Editing a nanobody against a DUF192 protein

A protein surface that mixes charged and aromatic side chains poses a problem of balance. A binder has to cover the nonpolar patches without stranding the charges beside them, and must offer partners to any backbone groups it shields from water. The target here was a DUF192 domain-containing protein from Leeuwenhoekiella, possibly one domain of a longer chain, and the binder was a nanobody. All structures and binding effects described are computed estimates that only experiments could confirm.

Target sequence: MLKKAFLLLTLVLSLISCKNKEAEPNEISQEEITFTQDGKLQIIKENQEKVFLNIEVAETEYETETGLMYRESMAQNRAMLFIFDDERPHNFYMKNTYIPLDLFFITKDKTIATIIENAKPMDETSLPSKVPVMYVLETNAGIAELWDIKEGDKVDWKLMR

Starting nanobody: QVQLQESGGGLVQAGGSLRLSCAASGGDLDFAAMAWFRQAPGKAREFAAGIDFFDDETDYEDSVKGRFTISRDNAKNTMYLQMNSLKPEDTAVYYCAAGGPGYVGLKDGAEYYDYWGKGTQVTVSS

Co-folded model of the target and the binder:
């Protein structure tokens, strides 16, 4: 149901004659080339419904500092999971980040503690976890609202390495 | 593109058993879940059983719980439904469905599944 909506609407120009198909005859997506699926992740909602995502993992200092910076897009069913080595407060920001994001701050027991929705591209204002956390999940902006994901929901993942 | 093909339906007496299969082929087969839905004559298509591809967790509609068992063979991209102790009210067309990553509620309605087979008839006589 959601698989087509954003691709069709991003190309609306002043020429109203566009048909209902994608108008990208020679498109090359650089973000598709750089995505590396490191695992699968599920969010388990209080009502037991599940949201499944394909994830790339940021774990080294370089990966966590870079994150999704410089990427122009990410598929709706993809996300980045940041894994830290201790549970502590974290501050994120959108420096050099073109993709609008939702951020899910996750405690060591894999519970979503803080959600920041619709983080603005290129905004260097601090996005704090507000509590100690060990993981952060970054999705396209709007995912928390679309799937009705709330603080207290559980997260689980399996890595493919 | 992705195709789902059901098999194993047929006519069986009440109390009997059938095993349905759903083979997936073509396209991108990286599913998040697969399910069986069924549609009795004059009724809406309803969830019967589902299995997620994260940890093979299963869920069942209440009236089939304990009698139906869903399973899959990862190597063959095939899902199965073992149906035991069949009752006349199990008579329906059984559809295989699959959903990709994104959102898949196993017990939710049919709109959460992207791919569908053509269905196989199961008829349980009294």
């Amino acid at each position: 149901m959601l698989k087509k909506a954003f691709l069709l609407l991003t190309l609306v120009l002043s020429l109203i004659s566009c048909k209902n198909k994608e108008a990208e005859p020679n498109e090359i997506s650089q973000e598709e080339i750089t995505f590396t699926q490191d695992g699968k992740l599920q969010i388990i909602k209080e009502n037991q419904e599940k949201v499944f995502l394909n994830i790339e993992v940021a774990e080294t200092e370089y990966e966590t500092e870079t994150g999704l910076m410089y990427r122009e897009s990410m598929a709706q069913n993809r996300a980045m999971l940041f894994i830290f080595d201790d549970e502590r407060p974290h501050n994120f920001y959108m420096k050099n980040t073109y993709i609008p994001l939702d951020l899910f701050f996750i405690t060591k027991d894999k519970t979503i503690a803080t959600i920041i929705e619709n983080a603005k591209p290129m905004d260097e204002t601090s996005l704090p976890s507000k509590v100690p956390v060990m993981y952060v999940l970054e999705t396209n902006a709007g995912i928390a609202e679309l799937w009705d994901i709330k603080e207290g929901d559980k997260v689980d993942w399996k890595l493919m390495r | 593109q992705v195709q789902l093909q059901e098999s194993g339906g047929g006519l069986v007496q009440a109390g009997g058993s059938l095993r349905l299969s759903c083979a997936a082929s073509g396209g991108d087969l990286d599913f998040a879940a697969m399910a069986w839905f069924r549609q009795a004559p004059g009724k809406a298509r309803e969830f019967a059983a589902g299995i997620d591809f994260f940890d093979d967790e299963t869920d069942y509609e209440d009236s089939v719980k304990g009698r139906f068992t869903i399973s899959r063979d990862n190597a063959k991209n095939t899902m199965y439904l073992q149906m035991n102790s069949l009752k006349p009210e199990d008579t329906a067309v059984y559809y295989c469905a699959a959903g990709g990553p994104g959102y898949v509620g196993l017990k939710d309605g049919a709109e959460y599944y992207d791919y569908w087979g053509k269905g196989t008839q199961v008829t349980v006589s009294s």

Residues are numbered sequentially along each chain, without an antibody numbering scheme. In the starting model, binder D30 in CDR1 formed a salt bridge with target K40, and A32 lay against target F52. From CDR2, D52 and E57 paired with target K50, while F54 packed among several strand residues. CDR3 ran past target E49, F52, N54, N77 and W147. Every edit below was made in the binder, and each design was built on and compared with the baseline, the best design up to that point.

Design 1. The variant with D55E, E57L, P101E and V104A was predicted to have lower affinity. In CDR2, L57 packed on target K50 but could not replace the salt bridge, and E55 found no steady partner. In CDR3, E101 hydrogen-bonded to target N77 but lost the proline's contact with N54, while A104 stayed on target F52 and gained a backbone bond to K50. The whole binder also shifted, so no single edit could be blamed. The starting sequence remained the baseline.

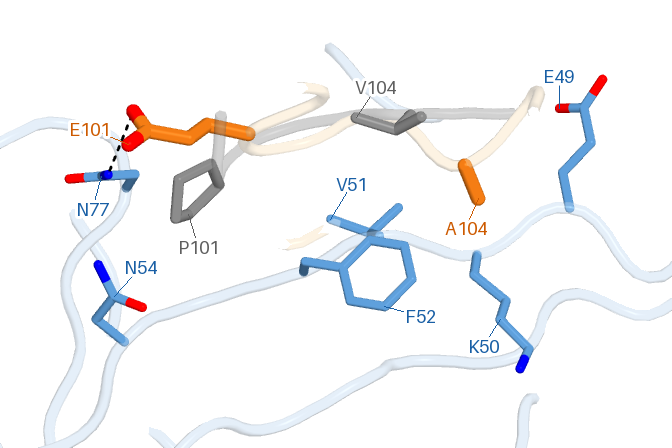
P101E and V104A near target K50, F52, N54 and N77, with old side chains in gray, new ones in orange and target residues in blue. The close-ups each come from a single predicted structure, whose polar contacts are dashed; some don't hold up in repeat predictions, and the text doesn't count them.

Design 2. Where F53T was made in CDR2, predicted affinity was essentially preserved. The phenylalanine had only grazed target K40, whereas threonine hydrogen-bonded to it through both backbone and side chain. The new bonds may merely have repaid the cost of taking polar groups out of water. The edit was not kept.

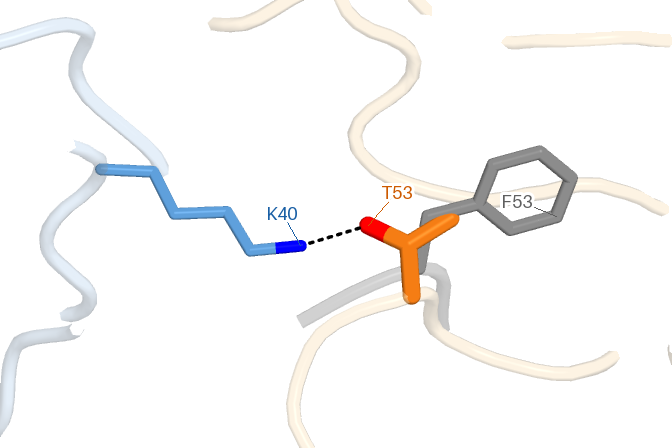
F53T beside target K40.

Design 3. F31R, in CDR1, was flagged for a large predicted loss of affinity. The phenylalanine had made only slight contact with target K40, and the variant could not be placed on the target with confidence. Arginine may have been repelled by that lysine, or the ring may have been supporting the loop's shape.

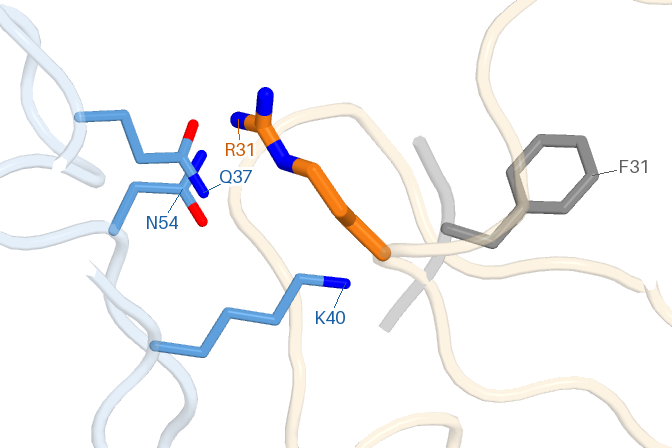
F31R, overlaid on the earlier pose, near target Q37, K40 and N54.

Design 4. The variant combining F53H, F54R, P101R and Y103L was compared with the baseline, and its predicted binding was judged far worse. No reliable complex emerged. Binder F54 had packed against target K40, L41, Q42, F52, D156, W157 and K158, and an arginine would plausibly be uncomfortable between those lysines. The CDR3 residues facing target N77 and W147 changed too, however, so the cause was not isolated.

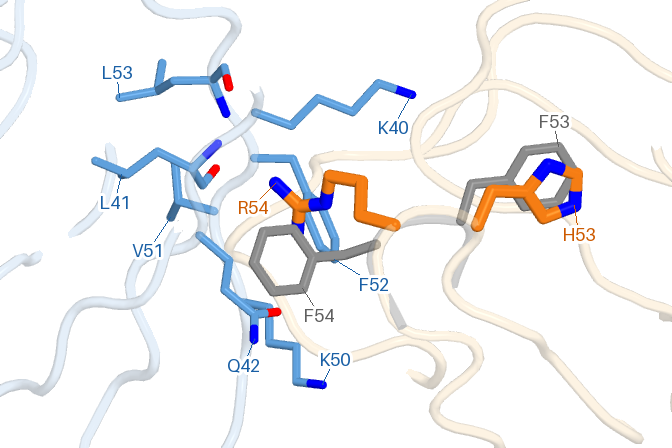
F54R and F53H, overlaid on the earlier pose, near target K40, L41, Q42 and F52.

Design 5. Edited by D30H, F54Y, P101Y and G102K, the binder was expected to bind less strongly. Y54 kept the ring's packing and added hydrogen bonds to target D156 and the W157 backbone, while Y101 reached target Q76, N77 and W147. Against this, H30 traded the salt bridge to target K40 for contacts with Q37 and N54, and K102 lost the glycine's backbone bond to target F52. Those losses may have outweighed the gains.

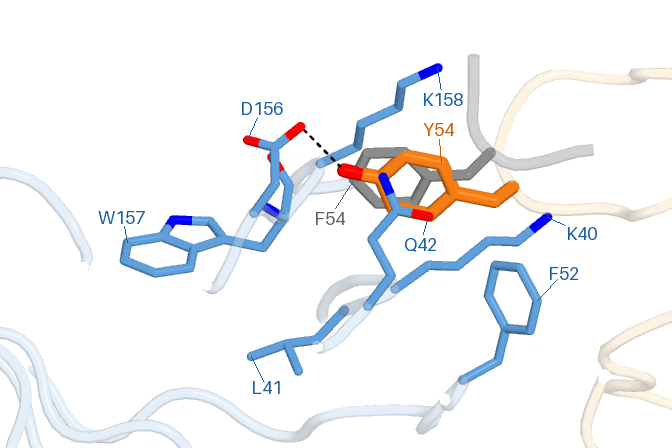
F54Y among target K40, Q42, F52, D156, W157 and K158.

Design 6. With A32V, D52Y, F54R and V104E, the binder was predicted to engage the target far less readily, and its position became uncertain. All four original residues had packed on target F52, and binder D52 had also paired with target K50. Putting charges and extra bulk around one aromatic ring was a plausible cause, although the edits could not be separated.

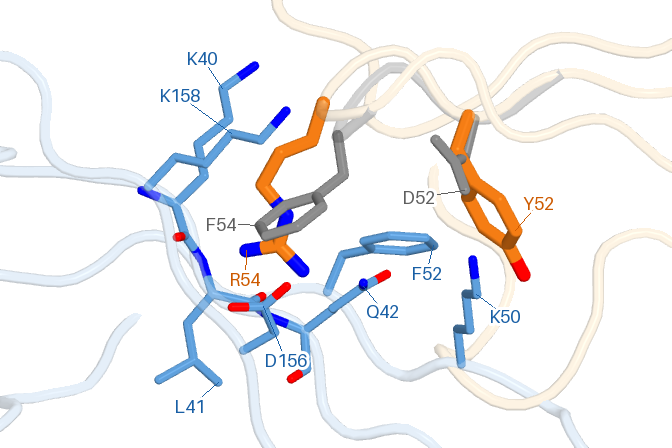
F54R and D52Y, overlaid on the earlier pose, near target K40, K50, F52 and K158.

Design 7. The variant with A32G, A110P, Y112K and D114A was predicted to lose affinity. Without its methyl group, binder residue 32 scarcely reached target F52. The other three positions, all in CDR3, had no steady target contact before or after, but they could have altered the loop's conformation and shared in the loss.

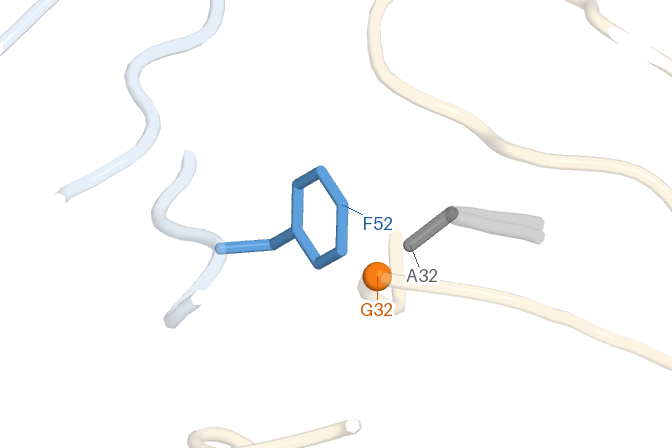
A32G beside target F52.

Design 8. Where E57S was made, predicted affinity slipped. The CDR2 glutamate had formed a salt bridge with target K50, and the short, neutral serine made no lasting contact. Because this edit stood alone, it suggested that the charge pair mattered in this pose, in keeping with design 1.

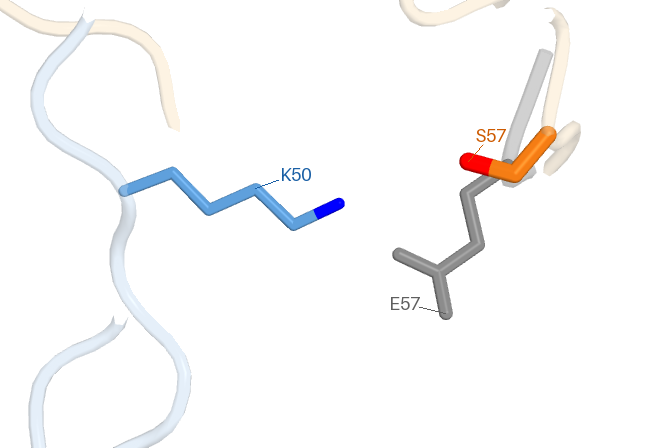
E57S beside target K50.

Design 9. A32Y was flagged for a predicted loss of affinity. Alanine had packed on target F52, but the larger tyrosine made no steady contact with the target, and new packing of binder F53 on target K40 did not compensate. With glycine and valine also appearing in poorer designs, this CDR1 position seemed to suit a methyl group.

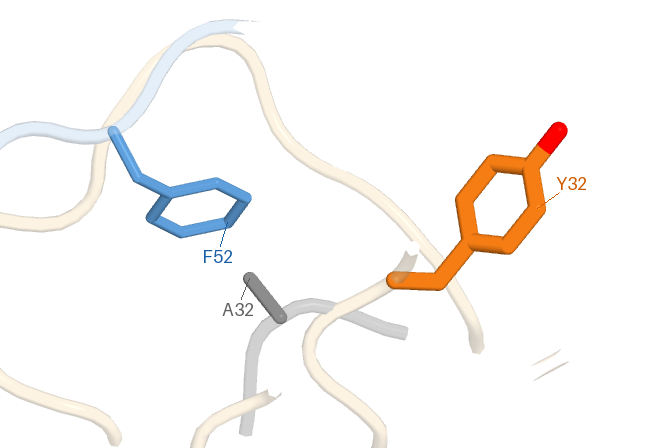
A32Y beside target F52.

Design 10. The variant carrying D55S, Y103D, D108S and D114W was set against the baseline, and its computed binding was judged far worse. It had no dependable binding arrangement. Binder Y103 had packed on target W147 and hydrogen-bonded to E49, so aspartate would remove nonpolar surface and bring like charges together. Any relief from removing binder D108, itself close to target E49, was not enough. Positions 55 and 114 had made little or no contact, and their effects remained unknown.

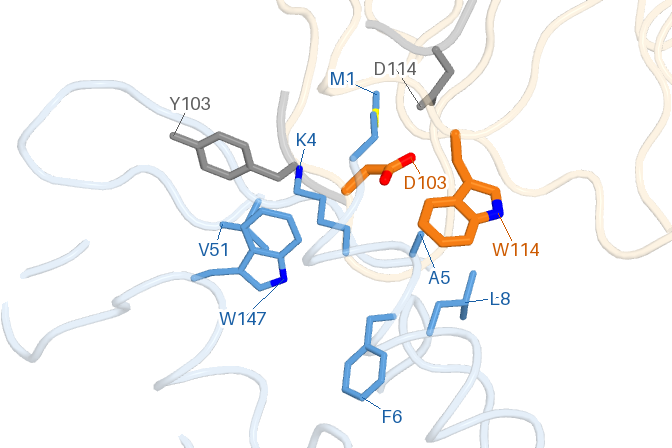
Y103D and D114W, shown with target M1, K4, F6, V51 and W147.

Design 11. Given G102H, the binder was expected to bind less strongly. Histidine hydrogen-bonded to target E49 and packed on E49 and W147, but the glycine's backbone bond to target F52 disappeared, as it had with lysine in design 5. A side chain here probably hindered the close approach of CDR3 to the target strand.

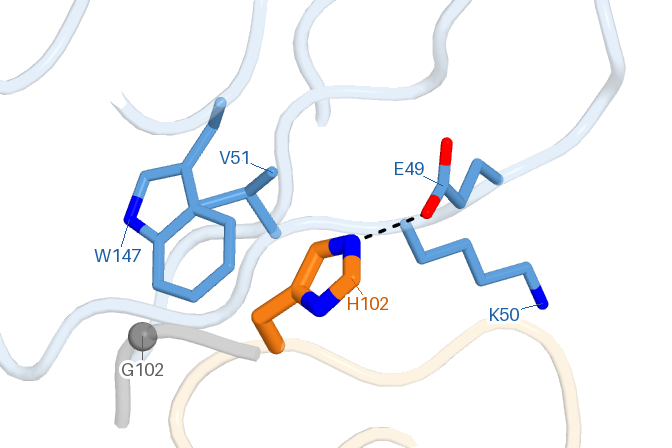
G102H near target E49, K50, V51 and W147, with the earlier binder overlaid on the new pose.

Design 12. With D30R, the binder was predicted to bind far less readily, and no trustworthy placement was found. The CDR1 aspartate had formed a salt bridge with target K40, so reversing its charge presumably turned attraction into repulsion. The starting sequence was still the baseline.

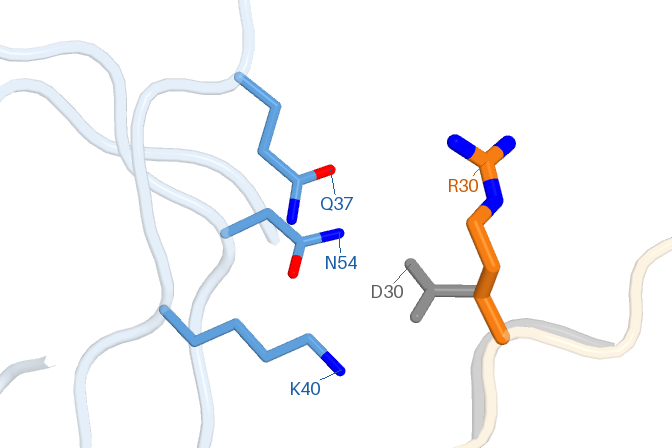
D30R, overlaid on the earlier pose, near target Q37, K40 and N54.

Design 13. The variant with Y103L was predicted to have higher affinity. Leucine gave up the tyrosine's hydrogen bond to target E49 but packed on both E49 and W147. Compact nonpolar packing apparently served this CDR3 position better than the bulkier ring and its hydroxyl. The same edit had been present in design 4, where its companions evidently masked any benefit. This design became the baseline.

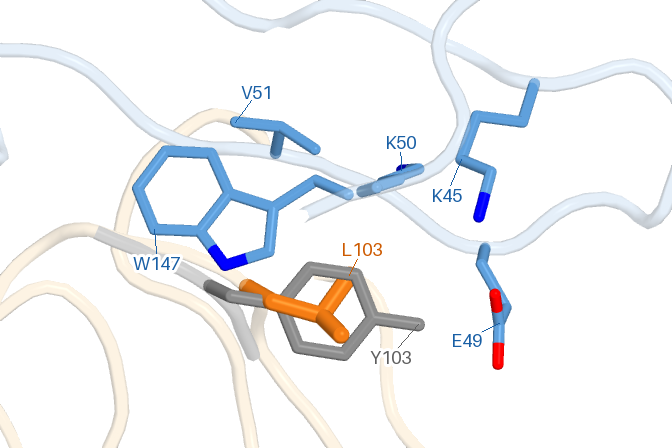
Y103L near target E49, K50, V51 and W147.

Design 14. Where P101N was made, predicted affinity fell. Proline had packed on target N77, and asparagine kept that contact, reached Q76 and bonded to the N77 backbone. Nearby, though, binder L103 left target W147, and binder V104 moved from target F52 to W147. The hydrogen bonding of CDR1 also rearranged. The new polar contact seemed a poor exchange for the disturbed packing, and the edit was dropped.

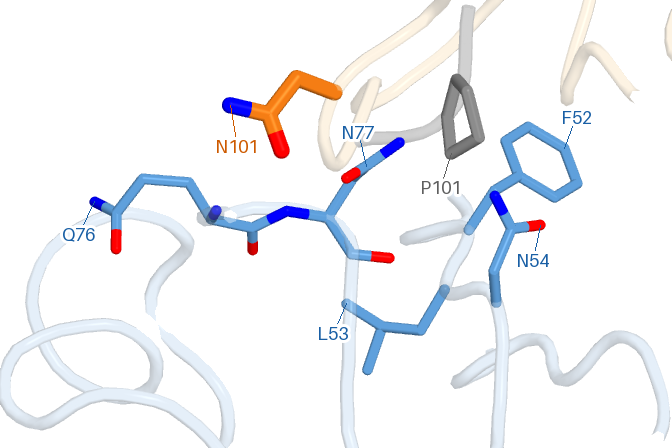
P101N near target F52, N54, Q76 and N77.

Design 15. The set A33Y, D52T, G100K and P101Y was flagged for a predicted gain in affinity. In CDR1, Y33 packed on target F52, which alanine had not reached. In CDR3, Y101 packed on target N77 and W147 and took over from G102 the backbone bond to target F52, while K100 made only glancing contacts. T52 surrendered the salt bridge to target K50 and the packing on F52.

The binder settled into a shifted position. Its F54 left target F52, its D30 hydrogen-bonded to target N77 in place of N54, and its F53 gained a backbone bond to target K40, although framework R72 now sat near that like-charged lysine. The added aromatic packing may have paid for the losses, but no edit could be credited alone, and P101Y had also appeared in the poorer design 5. All four edits entered the baseline.

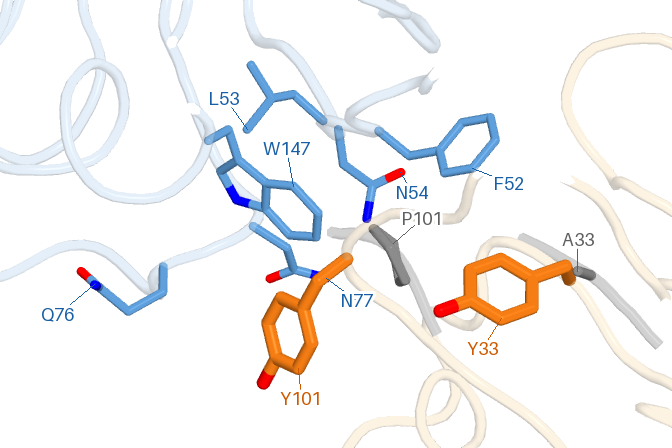
P101Y and A33Y near target F52, N54, N77 and W147.

Design 16. The variant with E57Q, Y101Q, G102N and L103I was compared with this baseline, and its predicted binding was judged far worse. Q101 still touched target N77 and W147 but lost the backbone bond to F52, bonding to the Q76 backbone instead. N102 packed on target W147, and I103 kept the leucine's backbone bond to target K50 and packing on F52. Q57 lost an already faint contact with target K50. Weaker backbone pairing, including loss of the bond from binder F53 to target K40, was one possible explanation. None of these edits was kept.

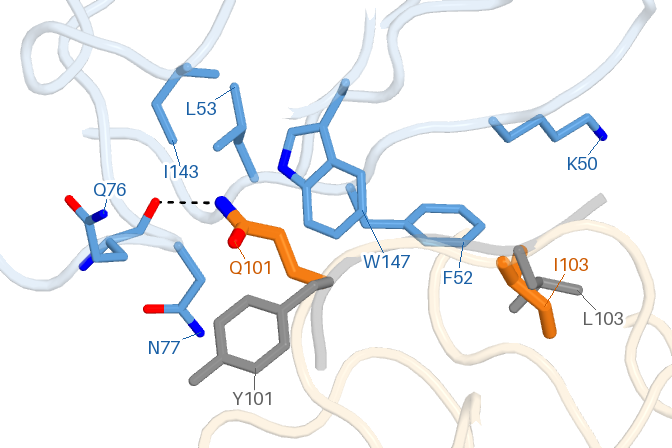
Y101Q and L103I near target K50, F52, Q76, N77 and W147.

Design 17. Edited by G99I, the binder was expected to bind far less strongly. Neither residue at this CDR3 position made steady contact with the target, yet the binder moved. Its Y33 came off target F52, and its D30 and F53 lost their bonds to target N77 and K40. A branched side chain probably could not fit without reshaping the neighboring loops, so glycine was retained.

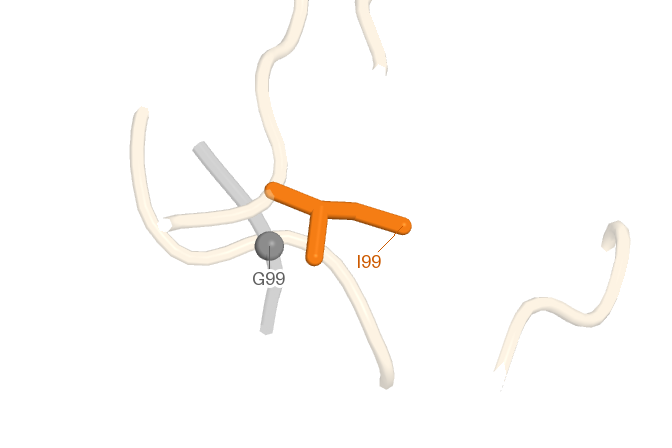
G99I in the binder, with no target residue close enough to be drawn.

The best design overall was design 15, which carried A33Y, D52T, G100K, P101Y and Y103L. It was predicted to bind far better than the starting nanobody, and its interface was modelled with confidence.

Final nanobody: QVQLQESGGGLVQAGGSLRLSCAASGGDLDFAYMAWFRQAPGKAREFAAGITFFDDETDYEDSVKGRFTISRDNAKNTMYLQMNSLKPEDTAVYYCAAGKYGLVGLKDGAEYYDYWGKGTQVTVSS

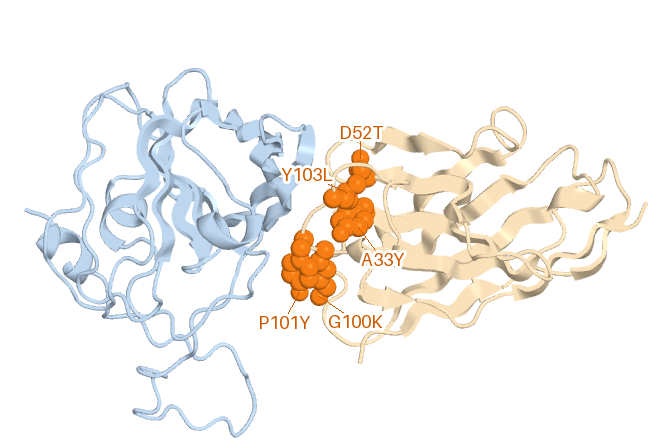
The final complex, with the target in pale blue, the binder in pale orange and side chains that differ from the start as orange spheres.

For this target, the predictions favored nonpolar packing around target F52, together with backbone pairing along its strand. Binder A32, Y33 and L103 covered that ring, and the backbones of Y101 and L103 bonded to target F52 and K50. Position 32 was best left as alanine, and leucine was preferred to tyrosine at 103. In the final combination, tyrosine at 101 spanned target N77 and W147, while V104 packed on target E49. A second anchor was the aromatic ring of binder F54, lying among target K40, L41, Q42, D156, W157 and K158.

At the edges, the predictions favored acidic residues in CDR1, where binder D28 paired with target R78 and D30 bonded to target N77. The salt bridges to target K50 depended on context, since the one from binder E57 appeared useful at first but the best design managed without either. The changes to avoid were arginine at binder positions 30 and 31, probably also at 54, and bulky replacements for the glycines at 99 and 102. Extra hydrogen bonds brought no predicted gain when they came at the expense of packing or backbone pairing.